The target was a MarR family EPS-associated transcriptional regulator from Betaproteobacteria, possibly just one domain of it. Its site spanned helices, strands and a bit of loop, mixing hydrophobic side chains with charged and polar ones.

Target sequence: MASRQIHIKEDTDFRILRILQQNPEVSQRDLARELGMSLGGLNYCLKALIDKGFVKLSNYQNSKHKLKYVYVLTPSGLAQKVAMTGRFLKRKMQEHAALQQEIQELRQELSTTESCIAGSNPGVSVNQSDLDSNVDNDGVFSPDAGVSR

Starting minibinder, 73 residues: DEKLFYIEFDEAKDLLEKAKNGEISPEDVIKKVREVFERAEEKGFEPSEEDIVDLQSMLEELEDIIEEKEKQQ

Modelled complex:
């Protein structure tokens, strides 16, 4: 129970930090909408991240209103986001590998079925390991960080 | 000084709820909030970062109300 709640909270924090890094000028409303959460829930999460020292406020230079601020990751916030990125990416790579394997098995079943029916299937070339050649998961995986893509 | 800021800021939060119900102009609530924070600056009191987060939430809700009114016109 507690470990599942920790992962949900970590994923929320990670997505907040990721969006703030990509778009520091995002409004709270748009950020909440993108995350599928209430504005009040986002308000609470932002306060928690500020309290932990991962996020700080900066004056919005181009605003006509003095009261406009943007949310900026601190050095510790960026480090925390990088650590979360690795864990999140590892989970996604495991999901991708499992899906890739399932697709490969289904393609082989179709090729084998055609061979049994026709007796002249040209082989199982469609089940080669490059069936997702548009995805370079192994190439990105090779780098020194041990964190894929 | 601190106590007065939080009393006035809480009053502004109540006014926000009235603006959501259409009981008061959202533009008037924005003006009130600006005055509260300007008064704090004049007295040398700096609101916390958490207060600024709450301020931003309030302003975005008020701006949303204004935008909805403009779409209906």
């Amino acid at each position: 129970m507690a470990s599942r709640q920790i992962h949900i909270k970590e994923d929320t924090d990670f997505r907040i930090l990721r969006i703030l890094q990509q778009n520091p000028e995002v409004s709270q409303r748009d950020l909440a909408r993108e995350l599928g959460m209430s504005l009040g829930g986002l308000n609470y999460c932002l306060k928690a991240l500020i309290d932990k020292g991962f996020v700080k406020l900066s004056n919005y230079q181009n605003s006509k209103h003095k009261l406009k601020y943007v949310y900026v990751l601190t050095p510790s916030g960026l480090a925390q986001k990088v650590a979360m990125t690795g864990r999140f990416l590892k989970r996604k790579m495991q999901e991708h590998a499992a899906l890739q394997q399932e697709i490969q098995e289904l393609r082989q079943e179709l090729s084998t079925t055609e061979s049994c029916i026709a007796g002249s299937n040209p082989g199982v070339s469609v089940n080669q390991s490059d069936l997702d050649s548009n995805v370079d998961n192994d190439g990105v995986f090779s780098p020194d960080a041990g964190v894929s893509r | 000084d601190e106590k007065l800021f939080y009393i006035e800021f809480d009053e502004a939060k109540d006014l926000l709820e009235k603006a959501k119900n259409g009981e008061i102009s959202p533009e008037d609530v924005i003006k009130k909030v600006r005055e509260v924070f300007e008064r704090a600056e004049e007295k040398g009191f700096e609101p916390s970062e958490e207060d600024i987060v709450d301020l931003q939430s309030m302003l975005e809700e008020l701006e949303d109300i204004i935008e909805e009114k403009e779409k209906q016109q």

Every structure and binding effect here was inferred by computation, and none was observed in the lab. A script chose the swaps, and each candidate was built on, and compared with, the best design so far, which I'll call the incumbent.

In the starting model, the binder's third helix ran from the target's I50 and L57, past K47 and N43, to Q28 and R29. Its second helix sat by the target's K66 and L67.

Introduced into this binder's third helix, E60N was a predicted setback for binding. The glutamate had rested against the target's S27 and Q28 and hydrogen bonded to the backbone of Q28 and R29. With asparagine, no reliable pose emerged. A shorter, uncharged side chain probably could not reach those backbone groups as well.

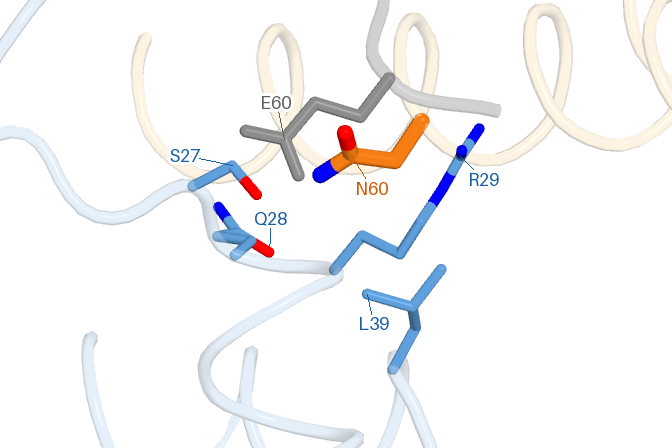
E60N near the target's S27, Q28, R29 and L39, with the old side chain gray, the new one orange and target residues blue. Only one of the repeated predictions is pictured each time, with dashes for its possible hydrogen bonds; the discussion ignores those that don't recur across predictions.

With I52V, E60L and E63D together in the third helix, the modelled grip on the target was looser than before, and the docking was uncertain. Binder I52 had lain against the target's L57 and Y69, while E63 had no steady partner. Leucine cannot make E60's side-chain hydrogen bonds, which makes it a suspect, though the blame could not be assigned.

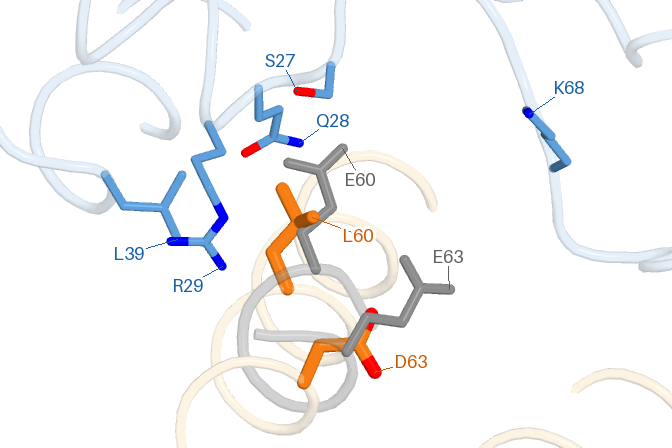
E60L and E63D with the target's S27, Q28, R29, L39 and K68.

The sequence containing E61Q was predicted to bind with about unchanged tightness. Glutamine leaned on the target's L39 just as glutamate had, so the charge seemed dispensable. Elsewhere, binder L59 picked up the target's L67, while binder V53 left N43 and binder S57 lost its hydrogen bonds to Q28 and N43. The incumbent stayed.

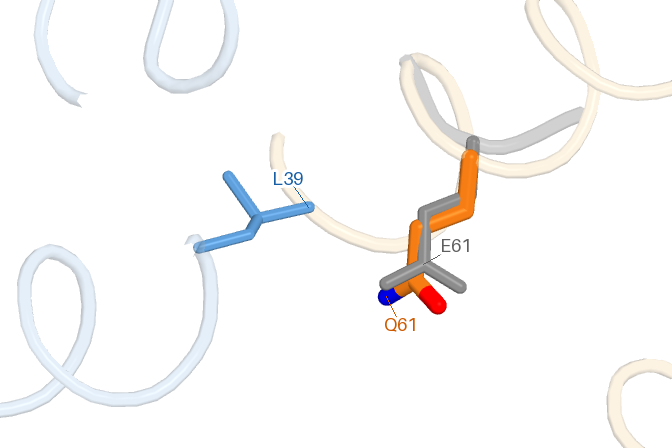
E61Q beside the target's L39.

In the calculations, D64Q appeared to be neutral, and it was not kept. The glutamine still touched the target's R29 but gave up aspartate's salt bridge. Binder E60 formed its own bridge to that arginine, which may have compensated.

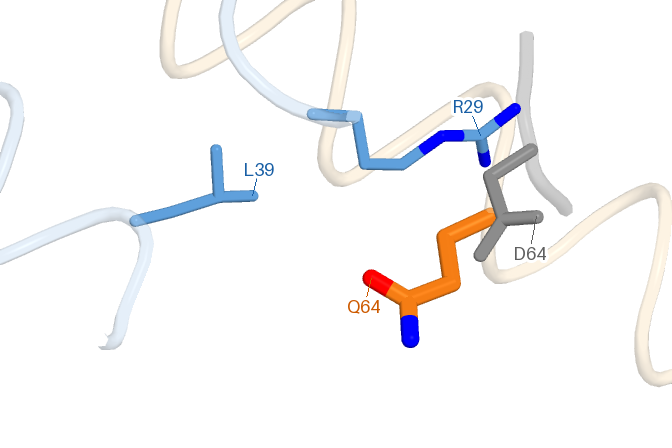
D64Q with the target's R29 and L39.

Placed in the second helix, R34I was a major setback for predicted binding. The arginine had lain against the target's L67, and the isoleucine variant found no convincing pose. Isoleucine might seem a natural partner for leucine, but perhaps this position needed arginine's reach and flexibility.

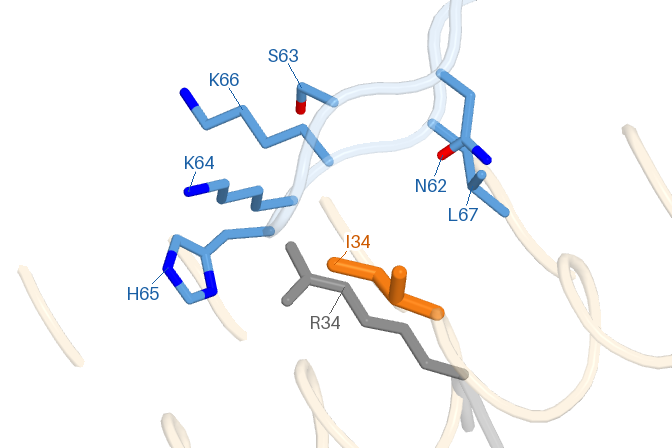
R34I beside the target's stretch from N62 to L67.

The E67I candidate's computed grip was far looser than before. Binder E67, late in the third helix, had formed a salt bridge with the target's R29. Isoleucine cannot pair with that charge, a plausible reason why the model could no longer place the binder with confidence.

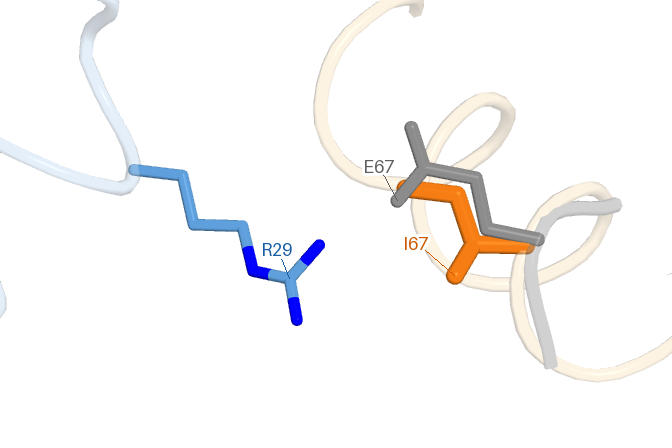
E67I and the target's R29, with the variant laid onto the earlier design's pose.

The sequence containing E50Q, E60K and E61F was predicted to bind much more loosely, with no dependable pose. These glutamates had touched the target's K47, the S27 to R29 stretch and L39, respectively. Lysine at 60 would bring positive charge toward the target's R29, a likely problem. E50Q should have eased a like-charge encounter with the target's D51, but any benefit was hidden in the group.

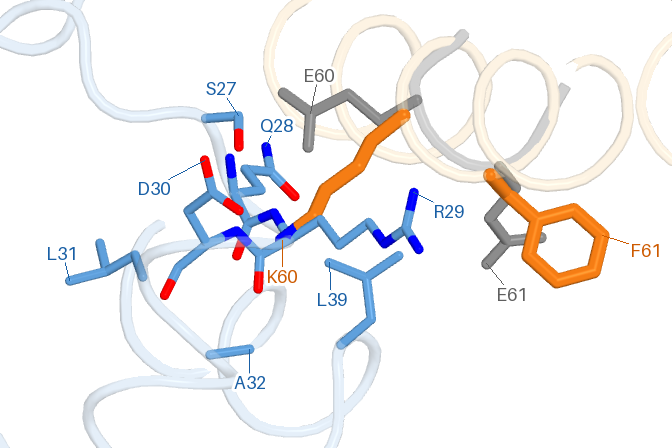
E60K and E61F near the target's S27 to A32 and L39, with the variant laid onto the earlier design's pose.

By the modelling, Q56L appeared to boost binding. The glutamine, midway along the third helix, had only grazed the target's Q28, L67, K68, Y69 and Y71. Leucine settled against L67 and Y69, presumably burying hydrophobic surface that a polar amide had used poorly. Binder V53 also traded the target's N43 for L57, and binder S57 lost its hydrogen bonds to Q28 and N43. This candidate became the incumbent.

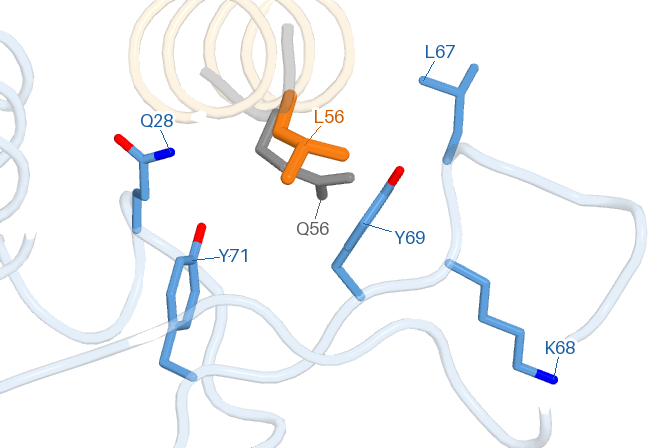
Q56L among the target's Q28, L67, K68, Y69 and Y71.

Introduced together, E41L, D54R and L59F were a severe predicted setback, leaving the pose unresolved. In the incumbent, binder E41 touched the target's K66 and binder L59 touched L67, while D54 hydrogen bonded to N43 and formed a salt bridge with K47. D54R would turn that attraction into repulsion, my guess at the main trouble, though it was never tested alone.

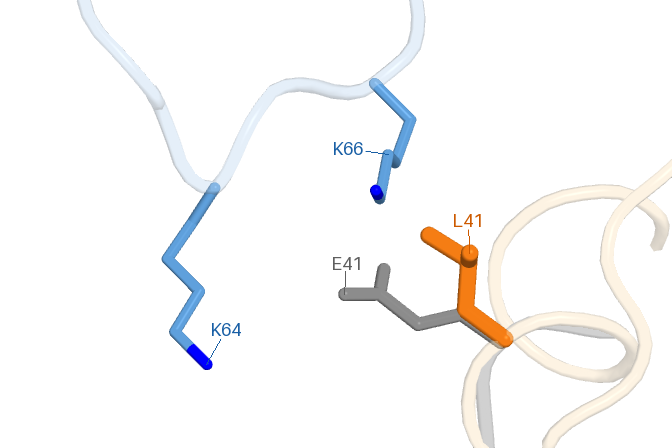
E41L near the target's K64 and K66, with the variant laid onto the earlier design's pose.

The I52W candidate's modelled hold was much looser than before. Tryptophan still met the target's L57 and Y69, as isoleucine had, but binder E49 lost touch with the target's I50. That small change hardly explained so large a drop. Possibly the bulky ring kept this end of the helix from seating properly.

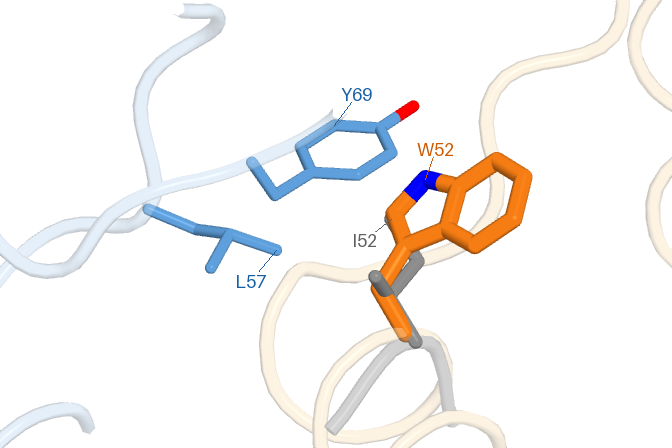
I52W against the target's L57 and Y69.

The sequence containing I52E, L56M and D64E was computed to bind far more loosely, and it lacked a trustworthy pose. Binder I52 and L56 had together covered the target's L57, L67 and Y69, and D64 had paired with R29. Putting a carboxylate on that hydrophobic surface through I52E looked costly, although the three effects could not be separated.

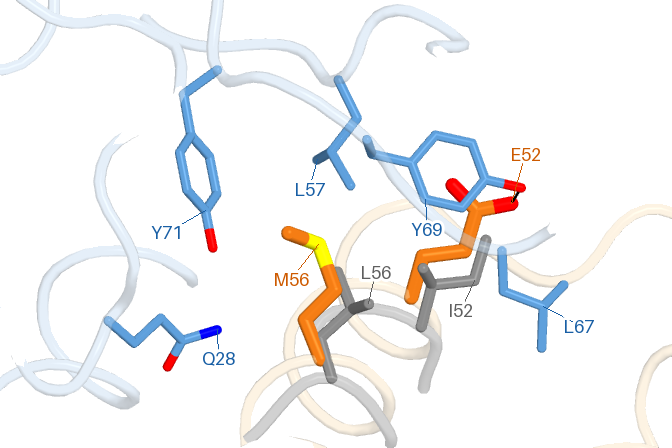
L56M and I52E with the target's Q28, L57, L67, Y69 and Y71.

In the prediction, L59M appeared to compromise binding. Leucine at this third-helix position had sat against the target's L67, whereas methionine merely brushed it. Both are hydrophobic, so leucine's branched shape was probably the better fit.

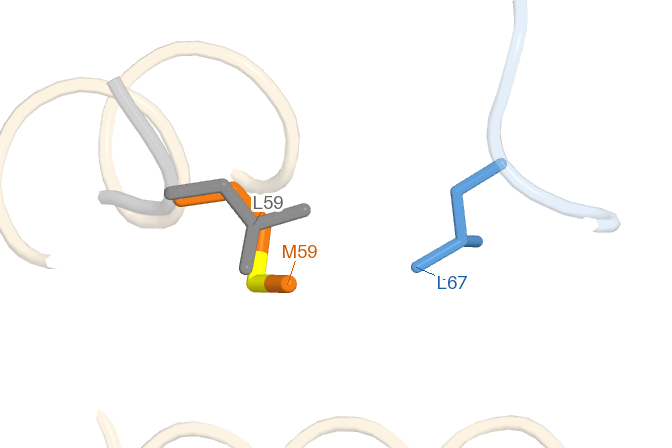
L59M beside the target's L67.

Introduced into the incumbent, L56K was a large setback for predicted binding, and no credible pose remained. The leucine's partners had been the target's L67 and Y69. Lysine would have to shed water from a charged group to sit there, which likely made it a poor substitute.

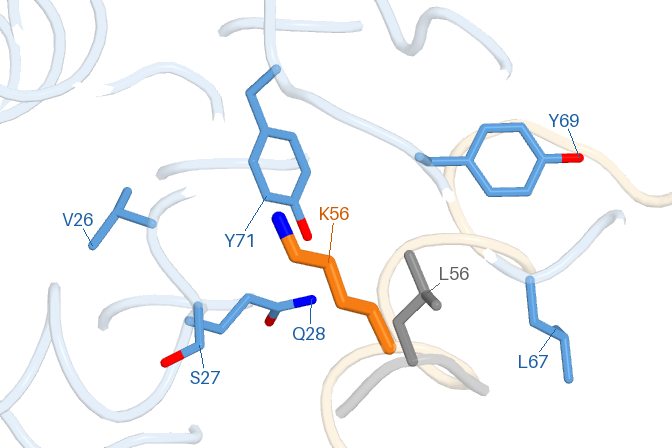
L56K near the target's Q28, L67, Y69 and Y71, with the variant laid onto the earlier design's pose.

With F37L, E49D and D64E, the predicted grip was tighter than before. In the second helix, F37 had touched the target's L67, and the leucine met Y69 instead. Aspartate at 49 kept glutamate's contacts with the target's I50 and L57 and added a hydrogen bond to the L57 backbone. Glutamate at 64 stayed against the target's R29 without the salt bridge, and binder E50 gained contact with I50. The new hydrogen bond was an appealing explanation, but no swap was isolated. All three passed into the new incumbent.

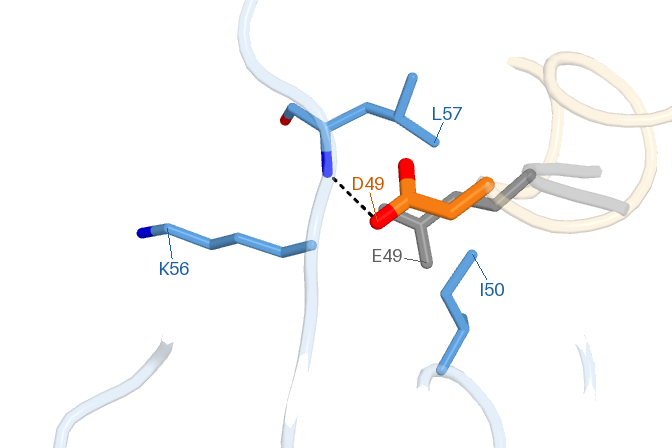
E49D with the target's I50, K56 and L57.

The sequence containing L56V was expected to bind more loosely. In the current incumbent, the leucine rested on the target's Y69, while valine touched both L67 and Y69, so the contacts did not explain the loss. Perhaps valine filled the space less well, and its branching next to the backbone also suits a helix less.

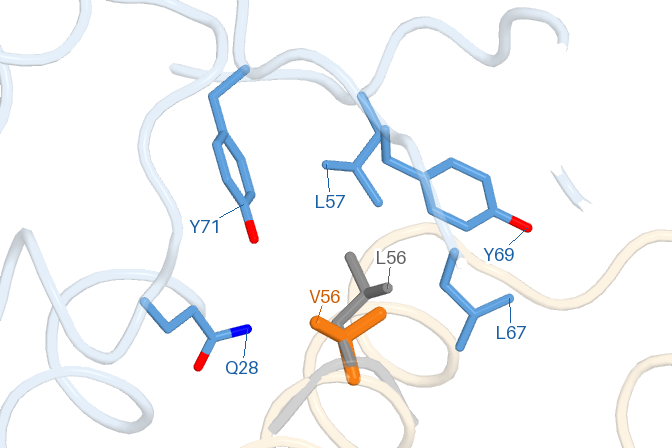
L56V among the target's Q28, L57, L67, Y69 and Y71.

As modelled, E41Q, D49L and E50K appeared to compromise binding badly, leaving the binder's placement in doubt. Binder E41 had by now been touching the target's L67. Leucine at 49 could not keep aspartate's hydrogen bond to the target's L57 backbone, and lysine at 50 would face the target's K47, even if it suited nearby D51. Either could have contributed.

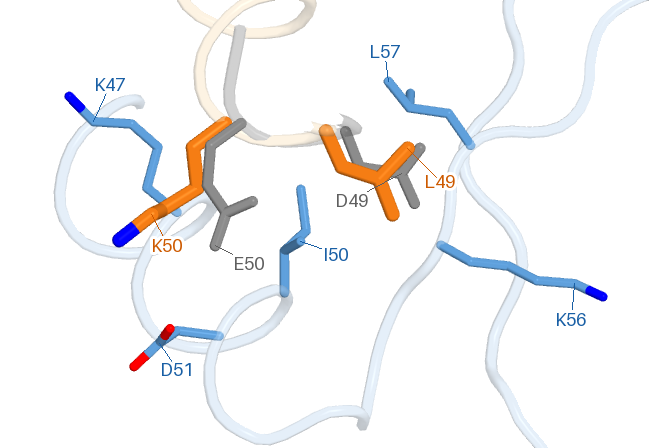
D49L and E50K with the target's K47, I50, D51, K56 and L57.

Introduced into the second helix, E41H was a predicted improvement for binding. Histidine lay against the target's L67 as glutamate had, and a largely neutral ring may be better company for leucine than a carboxylate. Farther away, binder E64 gained a salt bridge with the target's R29, so the benefit need not have been local. The swap was kept.

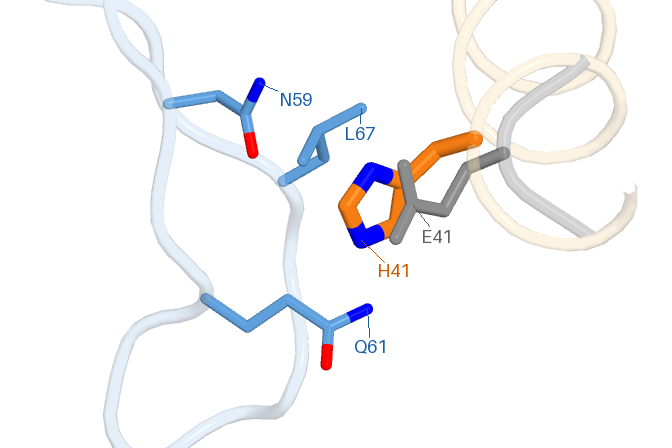
E41H with the target's N59, Q61 and L67.

That candidate was the overall best, carrying F37L, E41H, E49D, Q56L and D64E. Its predicted binding was far better than the starting design's, and its interface was modelled with confidence.

Final sequence: DEKLFYIEFDEAKDLLEKAKNGEISPEDVIKKVREVLERAHEKGFEPSDEDIVDLLSMLEELEEIIEEKEKQQ

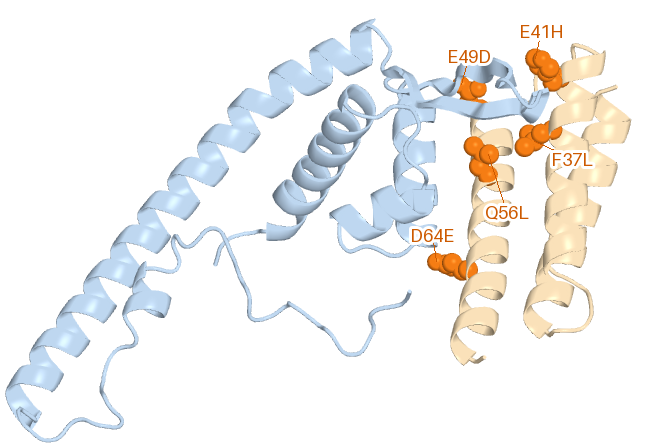
The final complex, with the target pale blue, the binder pale orange and the side chains that differ from the start as orange spheres.

So what does this target want? The predictions favored medium-sized aliphatic side chains over its L57, L67 and Y69: isoleucine at binder position 52 and leucine at 56 and 59, with V53 reaching the target's L46, K47 and L57. Histidine at binder 41 also suited this surface, and leucine at 37 joined it as part of a group. Fit seemed to count as much as greasiness, since tryptophan at 52, valine at 56 and methionine at 59 all lost ground.

Around that patch, the models favored acids and hydrogen bonding groups. Binder E60 held the backbone of the target's Q28 and R29, while E63, E64 and E67 paired with the R29 side chain. Of these, E60 and E67 each proved sensitive to a single swap, whereas positions 61 and 64 tolerated glutamine. Binder D54 engaged the target's N43 and K47, D49 bonded to the L57 backbone, and S57 ended up bonded to Q28 and N43 again.

The predictions argued against lysine at binder 56 and isoleucine at 34 or 67, even though binder R34 finished near the like charge of the target's K66. On weaker evidence from grouped swaps, they also disfavored an acid at binder 52 and positive charges facing the target's R29 or K47.